# Antibody variants against an acidic face of a PepSY domain

A lone valine, flanked by glutamate and aspartate, offers both a hydrophobic side chain and an accessible backbone on one strand of the PepSY domain-containing protein from Corynebacterium. This strand and its largely acidic surroundings form the site for an antibody Fv.

Target sequence: METVTETATATDTDAGDAEGSDMLSGDEAFEKALAHAGVDARAVTEKEVDYDDGDDGKGPHWEIEFKANGQEHELDVDAASGAVTQHEVD

Starting design: VH: EVQLVQSGAEVKKPGESLKISCKGSGYTFTDSLIGWVRQMPGKGLEWMGMIDPGKSKTRYSPSFQGQVTISADKSITTAYLQWSSLKASDTAMYYCARKDKRDNNRGLDPWGQGTLVTVSS VL: DIVMTQTPLSSPVTLGQPASISCRSSQSLSFAPGQSSLSWLQQRPGQPPRLLIYKASNRASGVPDRFSGSGAGTDFTLKISRVEAEDVGVYYCMQKMYRPTTFGGGTKVEIK

The predicted pose of the binder on its target:
Amino acid sequence: METVTETATATDTDAGDAEGSDMLSGDEAFEKALAHAGVDARAVTEKEVDYDDGDDGKGPHWEIEFKANGQEHELDVDAASGAVTQHEVD
Amino acid sequence: EVQLVQSGAEVKKPGESLKISCKGSGYTFTDSLIGWVRQMPGKGLEWMGMIDPGKSKTRYSPSFQGQVTISADKSITTAYLQWSSLKASDTAMYYCARKDKRDNNRGLDPWGQGTLVTVSS
Amino acid sequence: DIVMTQTPLSSPVTLGQPASISCRSSQSLSFAPGQSSLSWLQQRPGQPPRLLIYKASNRASGVPDRFSGSGAGTDFTLKISRVEAEDVGVYYCMQKMYRPTTFGGGTKVEIK
């Protein structure tokens, strides 16, 4: 899949390659973050999601913030593997 | 009552520096985020960035990264938006707005009254 | 960046008649089952924006019950059941779930 895709205004979805290099979506990363934190999605009261393409040397990852059960969670989720690489709770 | 009061209108020339302020009252300053929003004449709203005064943490919208500085002084419950060298294209109305970290059922509330910045030669 | 598309751009309305404003996001704004991170703002002429609706359907304090929000996921609606003269202004949708925060382009409500 080598076509240039406009991402700013379109929700167009192409079928991904069957290779193991597919990146997680923000929603998939959020699910990984909830599982890591042991938090039920129904308890979430606020969610913020930010993608970092890895230009700073950390590799592509999702920065996930959410509030649940009176606590604020901040996590980094590797966009390729889904591994949680940082988790802070306030 | 919770209020955000901004500094007064400014008339500047290109190349001059400027620092405008947003003073919060009626709440614990470090329990909220302060965001800055630009509205160019006749246009919509643009998010510039925000500061968490409690964590001394600032985030910028990519379009404004490196173009402005957002800061705060907790001792006088005031957030700032600052330019080192103004351009004519910086002519706009600038708003601050509060996001309460403890009441996450709210959006941005309240908003400041706005600061009109006019940059012309 | 998440694109927020509002329609119509302008909504001239007869006093006492309803108005309906649509906002569509380029990605889902759902943060929990049945809950979406979508706010509506009102900007009256010459005034700062004012929060009307948060989490798609919750009215902010002091907002009259003729304002209602609905929708989920990517499609949201603001309704004014009976437009009054004080409702003239520009209405914006806003999302703060994906960074950076983005706004819709605005819908001008005016009396015809």

All structures and binding effects here are computed, and only experiments could confirm them. Antibody residues are marked HC (heavy chain) or LC (light chain), and unmarked residues belong to the target. Numbering is sequential along each chain. Each variant is built on and compared with the current lead, initially the starting design.

## 1. HC p.Arg59Tyr and LC p.Phe31Leu

HC Arg59 in CDR-H2 forms salt bridges with Glu63 and Glu65, while LC Phe31 in CDR-L1 rests against Val44, Thr45 and Lys47. How do tyrosine and leucine compare?

The variant ranks far worse and yields no reliable model of the complex. Lost charge pairing, a smaller hydrophobic surface or both could be responsible.

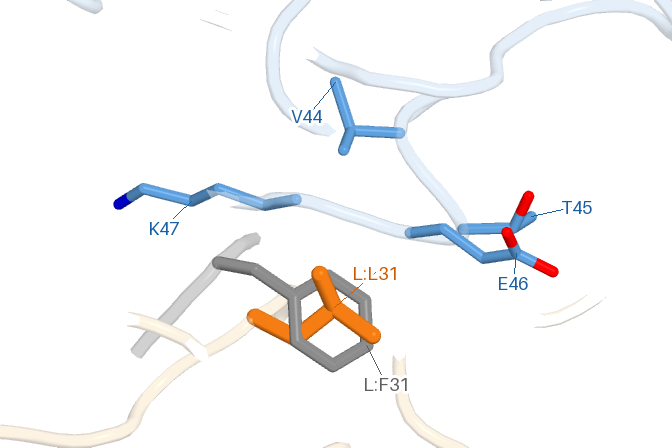
LC p.Phe31Leu is shown with Val44, Thr45, Glu46 and Lys47, the old side chain gray, the new one orange and the target residues blue. The close-ups each come from a single predicted structure, whose polar contacts are dashed; the description keeps to bonds found in a majority of the models.

## 2. HC p.Lys55Asn and LC p.Gln35Trp

HC Lys55 in CDR-H2 pairs with Glu74 and Asp90, whereas LC Gln35 in CDR-L1 has no consistent partner. What follows from asparagine and tryptophan here?

Predicted binding is much weaker, and the starting design stays. The binding geometry is uncertain, but asparagine cannot form salt bridges, and the bulky tryptophan may also disturb its loop.

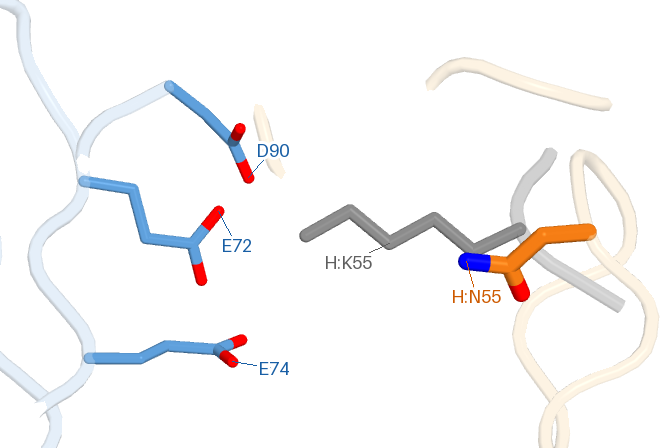
HC p.Lys55Asn is overlaid on the earlier design's pose beside Glu72, Glu74 and Asp90.

## 3. HC p.Arg59Lys and LC p.Ser30Glu

HC Arg59 bridges Glu63 and Glu65, and the backbone of LC Ser30 in CDR-L1 hydrogen-bonds to Lys47. What happens with lysine and glutamate in their places?

This variant ranks better and becomes the current lead. HC Lys59 keeps the Glu63 salt bridge, while LC Glu30 only grazes Lys47. Both charges complement their neighbours, but the sparser contacts do not explain the gain.

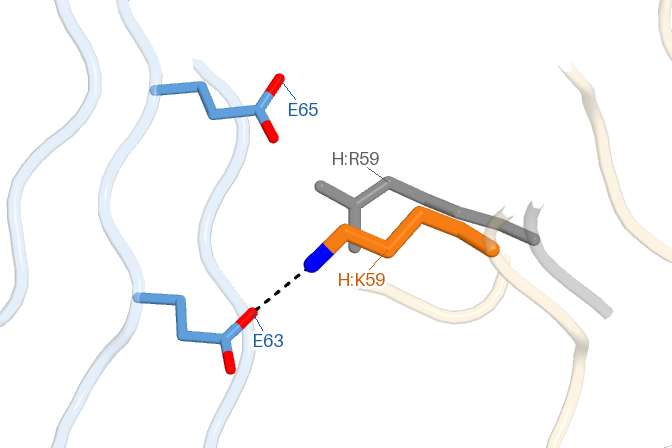
HC p.Arg59Lys is shown with Glu63 and Glu65.

## 4. LC p.Lys96Gly and LC p.Arg99Glu

In CDR-L3, LC Lys96 pairs with Glu48. LC Arg99 pairs with Glu48, Asp50 and Glu65 and shares a backbone hydrogen bond with Val49. What does removing one charge and reversing the other do?

The variant is predicted to bind far more weakly and cannot be placed reliably on the target. It probably exchanges attraction for repulsion at the acidic cluster, and glycine may loosen the loop.

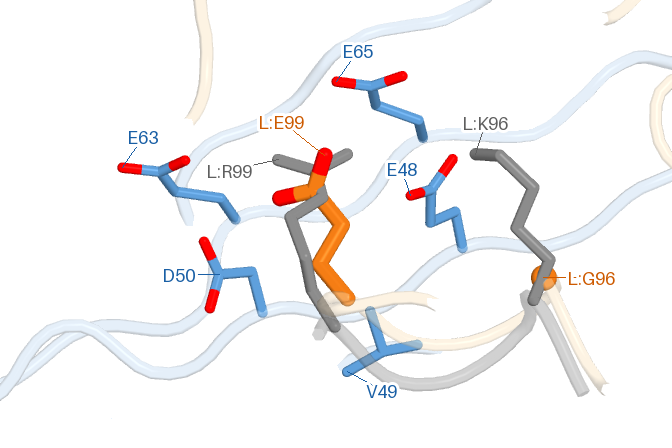
LC p.Arg99Glu and LC p.Lys96Gly are overlaid on the earlier pose near Glu48, Val49, Asp50, Glu63 and Glu65.

## 5. LC p.Lys55Gly and LC p.Tyr98Leu

LC Lys55 in CDR-L2 hydrogen-bonds to the Thr45 backbone. LC Tyr98 in CDR-L3 hydrogen-bonds to Asp27 and lies against Val49. How do glycine and leucine fare?

They rank far worse. The antibody shifts, with LC Leu98 still against Val49 and LC Gly55 lacking a stable contact. Losing the hydrogen bonds is a plausible cause, though neither mutation is isolated.

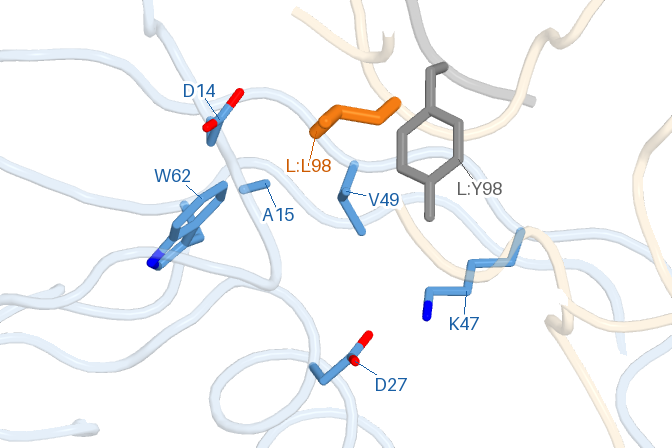
LC p.Tyr98Leu is shown with nearby residues including Asp27, Lys47, Val49 and Trp62.

## 6. HC p.Asn105Tyr

HC Asn105 in CDR-H3 only brushes Glu46. What does a large aromatic side chain do here?

Modelled binding is much weaker, even though HC Tyr105 now lies against Glu46. That contact does not explain the drop; perhaps the ring fits the loop poorly or shields the carboxylate from water.

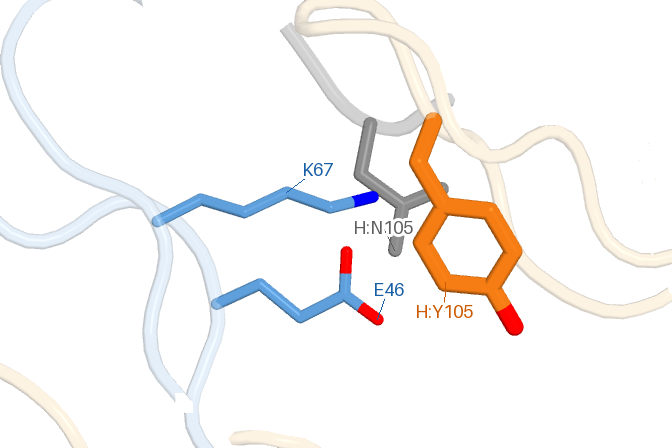
HC p.Asn105Tyr is shown with Glu46 and Lys67.

## 7. HC p.Lys99Ala and LC p.Met97Leu

HC Lys99 in CDR-H3 forms a salt bridge with Glu46. LC Met97 in CDR-L3 leans on Lys47 and pairs its backbone with that of Val49. What is the effect of alanine and leucine?

The variant ranks far worse, with no dependable pose. Alanine cannot pair with Glu46, and branched leucine may fit less well than flexible methionine. Either could account for the loss.

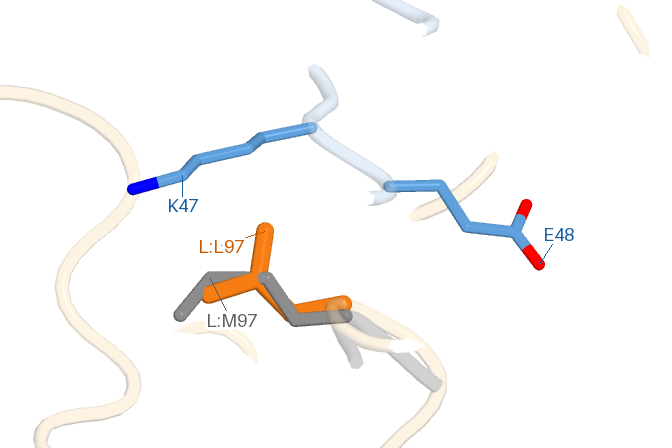
LC p.Met97Leu is overlaid on the earlier pose beside Lys47 and Glu48.

## 8. LC p.Lys96His and LC p.Met97Leu

LC Lys96 pairs with Glu48, and LC Met97 contacts Lys47 and Val49. What if the same leucine comes with a neighbouring histidine?

Predicted binding is again far weaker and the pose uncertain. Histidine, mostly uncharged at neutral pH, is probably a poor partner for Glu48. Leucine is also suspect, but its own effect remains unresolved.

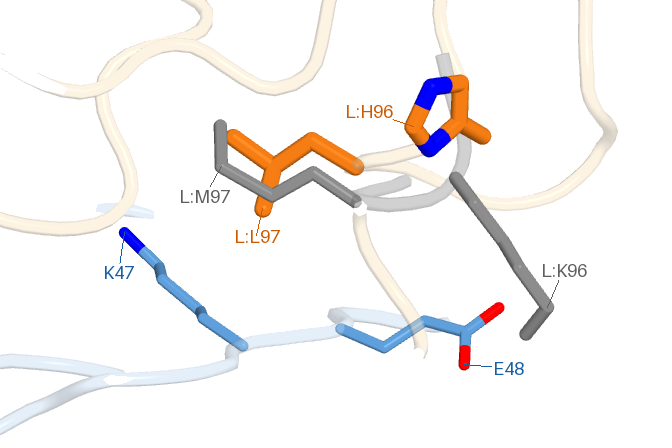
LC p.Met97Leu and LC p.Lys96His are shown with Lys47 and Glu48.

## 9. HC p.Asp103Glu

HC Asp103 in CDR-H3 makes marginal contact with Lys67. Does lengthening it by one methylene matter?

The variant is predicted to bind more tightly and becomes the current lead. HC Glu103 only skims Glu46 and Lys67. Elsewhere, the HC Asn105 backbone gains a hydrogen bond to Glu46, and LC Lys55 loses its bond to Thr45. The benefit may therefore come indirectly, through an adjustment of the loop.

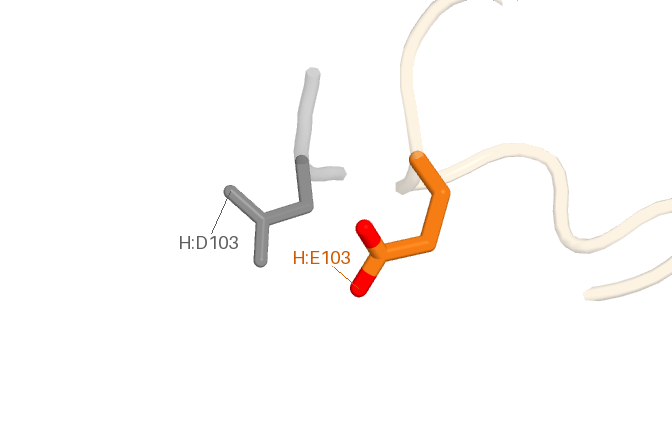
HC p.Asp103Glu is shown with no target residue near enough to draw.

## 10. LC p.Tyr98Phe

LC Tyr98 hydrogen-bonds to Asp27 and rests on Val49. What happens when only its hydroxyl is removed?

The variant ranks far worse. LC Phe98 still meets Val49, but the pose shifts: LC Arg99 gains a salt bridge with Glu63, and HC Lys59 loses one it has with Asp50 in the current lead. This single mutation suggests that the hydroxyl's bond to Asp27 helps position the antibody.

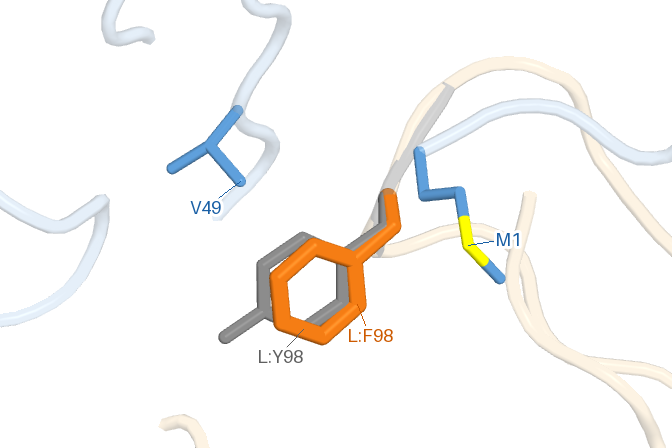
LC p.Tyr98Phe is shown near Met1 and Val49, with the old binder overlaid on the new pose.

## 11. HC p.Asn104Phe and HC p.Asn105Tyr

In CDR-H3, HC Asn104 touches and hydrogen-bonds to Thr45. HC Asn105 bonds to the Thr45 backbone and, through its own backbone, to Glu46. How do two aromatic residues compare?

Binding is expected to be much weaker, and no trustworthy pose emerges. The rings may crowd this polar patch, in keeping with the result for HC p.Asn105Tyr alone.

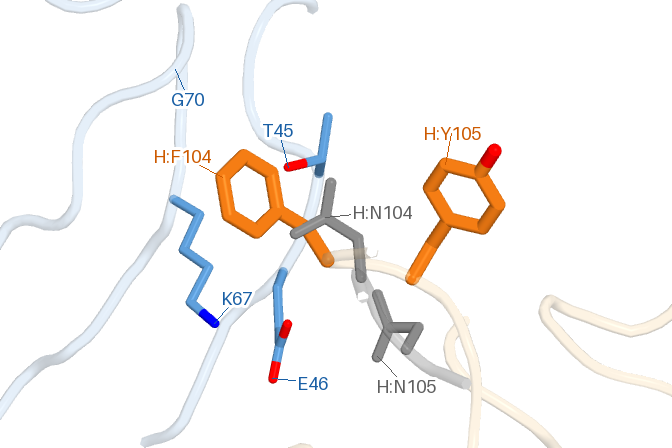
HC p.Asn104Phe and HC p.Asn105Tyr are shown with Thr45, Glu46, Lys67 and Gly70.

## 12. HC p.Asn104Asp and HC p.Arg106Asp

HC Asn104 hydrogen-bonds to Thr45, while HC Arg106, also in CDR-H3, has no lasting target contact. What do two aspartates do?

The variant ranks better and is carried forward. HC Asp104 scarcely reaches Thr45, HC Asp106 settles against Glu46, and LC Lys55 regains its bond to the Thr45 backbone. HC Asn105 loses its Glu46 contacts, and LC Pro33 leaves Ala41. Simple charge pairing cannot explain a gain from acids near Glu46, so a change in loop shape may be involved.

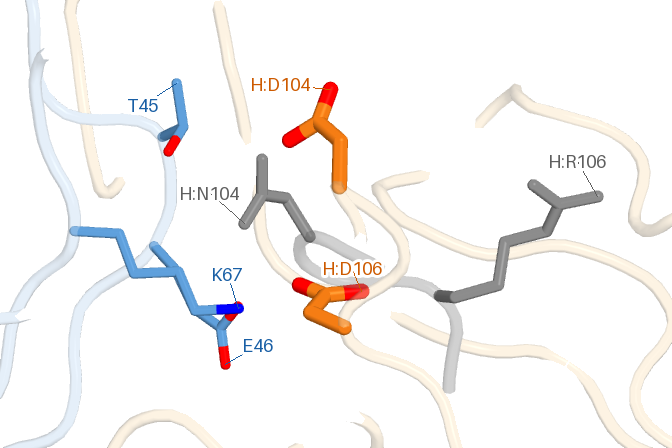
HC p.Asn104Asp and HC p.Arg106Asp are shown with Thr45, Glu46 and Lys67.

## 13. LC p.Glu30Asn

LC Glu30 lightly touches Lys47. What changes with a neutral amide?

The variant ranks about the same, so the current lead keeps glutamate. LC Asn30 touches Lys47 just as lightly, and HC Lys57 gains a salt bridge with Glu65. A negative charge seems unnecessary at this position.

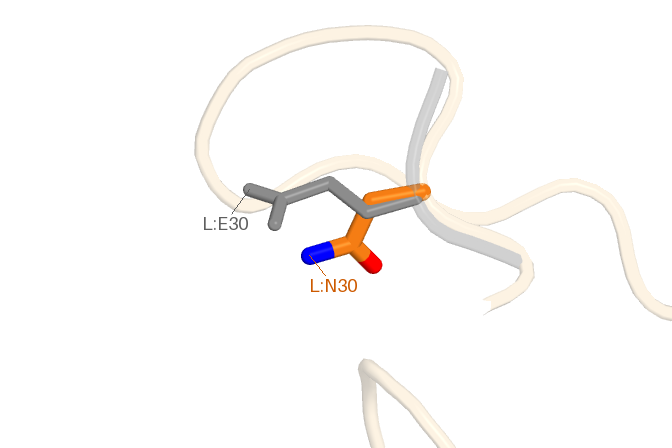
LC p.Glu30Asn is shown with no target residue close enough to include.

## 14. LC p.Pro33Ala and LC p.Lys55Asn

LC Pro33 in CDR-L1 sits against Arg42, and LC Lys55 bonds to the Thr45 backbone. How do alanine and asparagine perform?

The variant is predicted to bind more weakly. Neither new residue holds a contact. HC Asp104 gains a hydrogen bond and packing with Thr45, but HC Asp106 leaves Glu46 and LC Ala32 leaves Val44. Proline's rigidity, lysine's reach or both probably help seat the light chain.

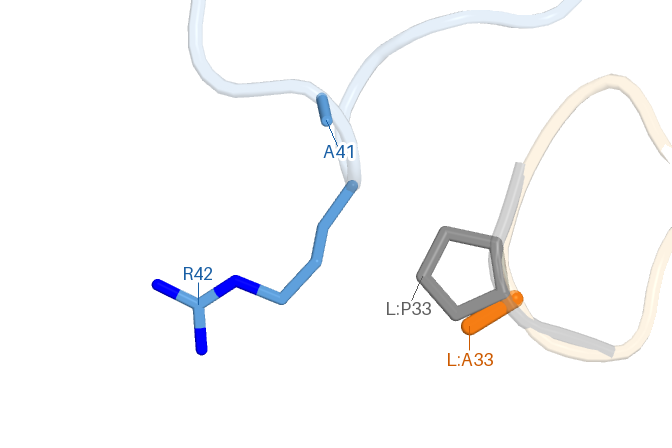
LC p.Pro33Ala is shown with Ala41 and Arg42.

## 15. HC p.Lys99Leu and LC p.Lys55Thr

HC Lys99 pairs with Glu46 but also lies near the like-charged Lys67. LC Lys55 bonds to the Thr45 backbone. What results from making both neutral?

The variant ranks far worse. Neither replacement engages the target steadily, and HC Asp104 again gains Thr45 contacts as HC Asp106 loses Glu46. The lost lysine interactions apparently outweigh any relief from repulsion by Lys67.

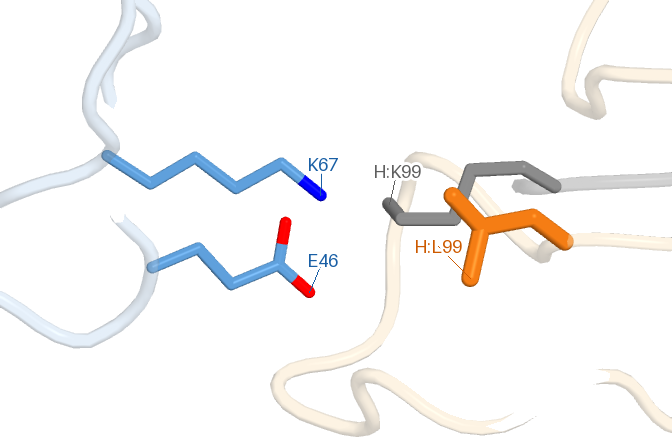
HC p.Lys99Leu is shown with Glu46 and Lys67.

## 16. LC p.Ala32Val

LC Ala32 in CDR-L1 lies against Val44. What does a larger hydrophobic side chain bring?

Computed binding is much weaker. LC Val32 still meets Val44, but LC Pro33 loses Arg42 and LC Tyr98 loses its Asp27 hydrogen bond. New links form from the HC Asp100 backbone to Lys67 and from LC Arg99 to Glu63. The extra bulk probably displaces other light-chain contacts.

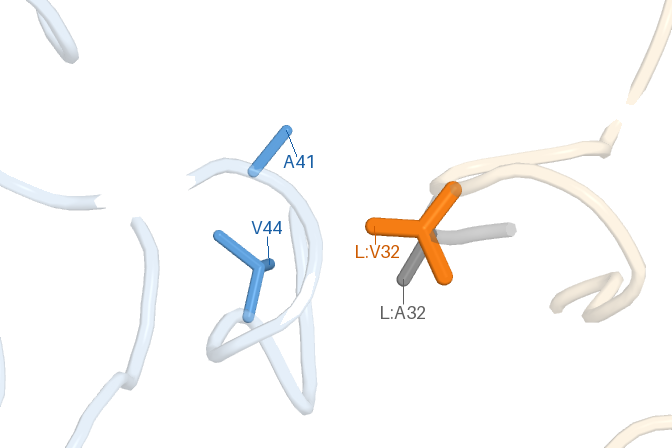
LC p.Ala32Val is shown with Ala41 and Val44.

## 17. HC p.Arg102Lys and HC p.Asp104Ile

In CDR-H3, HC Arg102 grazes Lys67 and HC Asp104 grazes Thr45. How do lysine and isoleucine fare?

The variant ranks far worse and is set aside. HC Lys102 still grazes Lys67, and HC Ile104 has no stable contact. Such small contact changes do not explain the drop, although branched, nonpolar isoleucine may unsettle the loop.

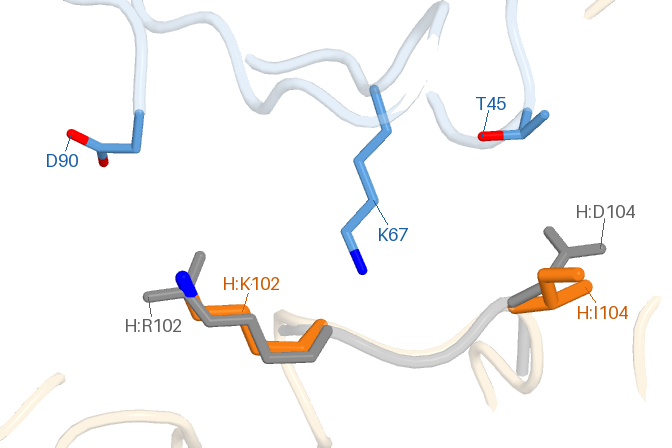
HC p.Arg102Lys and HC p.Asp104Ile are shown with Thr45, Lys67 and Asp90.

## The best design and what the target favors

Variant 12 is the best overall and ranks far better than the start. It carries HC p.Arg59Lys, HC p.Asp103Glu, HC p.Asn104Asp, HC p.Arg106Asp and LC p.Ser30Glu.

Final design: VH: EVQLVQSGAEVKKPGESLKISCKGSGYTFTDSLIGWVRQMPGKGLEWMGMIDPGKSKTKYSPSFQGQVTISADKSITTAYLQWSSLKASDTAMYYCARKDKREDNDGLDPWGQGTLVTVSS VL: DIVMTQTPLSSPVTLGQPASISCRSSQSLEFAPGQSSLSWLQQRPGQPPRLLIYKASNRASGVPDRFSGSGAGTDFTLKISRVEAEDVGVYYCMQKMYRPTTFGGGTKVEIK

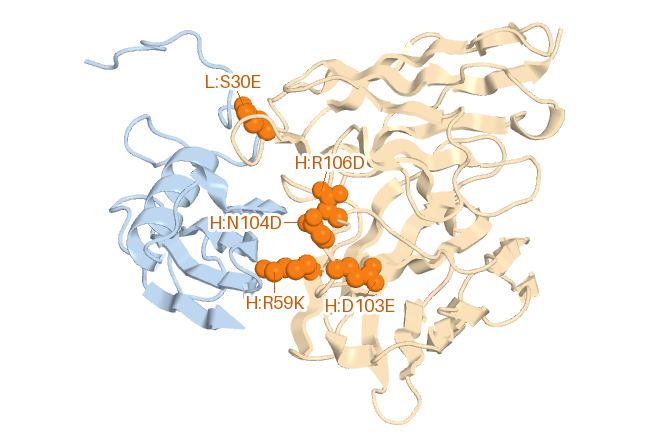
The final complex has the target in pale blue, the binder in pale orange and the side chains that differ from the start as orange spheres.

The predictions favor positive side chains facing the target's carboxylates. In the final model, HC Lys55 pairs with Glu74 and Asp90, HC Lys57 with Glu74, HC Lys59 with Asp50 and Glu63, and HC Lys99 with Glu46. LC Lys96 meets Glu48, and LC Arg99 spans Glu48, Asp50 and Glu65. Their individual weights are uncertain, since none is mutated alone.

Around Val49, the models favor backbone pairing by LC Met97 and LC Arg99, with LC Tyr98 supplying both a ring and a hydroxyl that reaches Asp27. Near Arg42, Val44 and Thr45, they favor aromatic LC Phe31, small LC Ala32, rigid LC Pro33 and the long hydrogen-bond donor LC Lys55. LC position 30 accepts glutamate or asparagine.

In CDR-H3, the predictions prefer HC Glu103 and the combination of HC Asp104 and HC Asp106, so an acidic target does not call for positive charge everywhere. They disfavor neutralizing or reversing the salt-bridging residues, removing the LC Tyr98 hydroxyl, enlarging LC Ala32 to valine, and placing bulky hydrophobic or aromatic side chains at HC positions 104 and 105.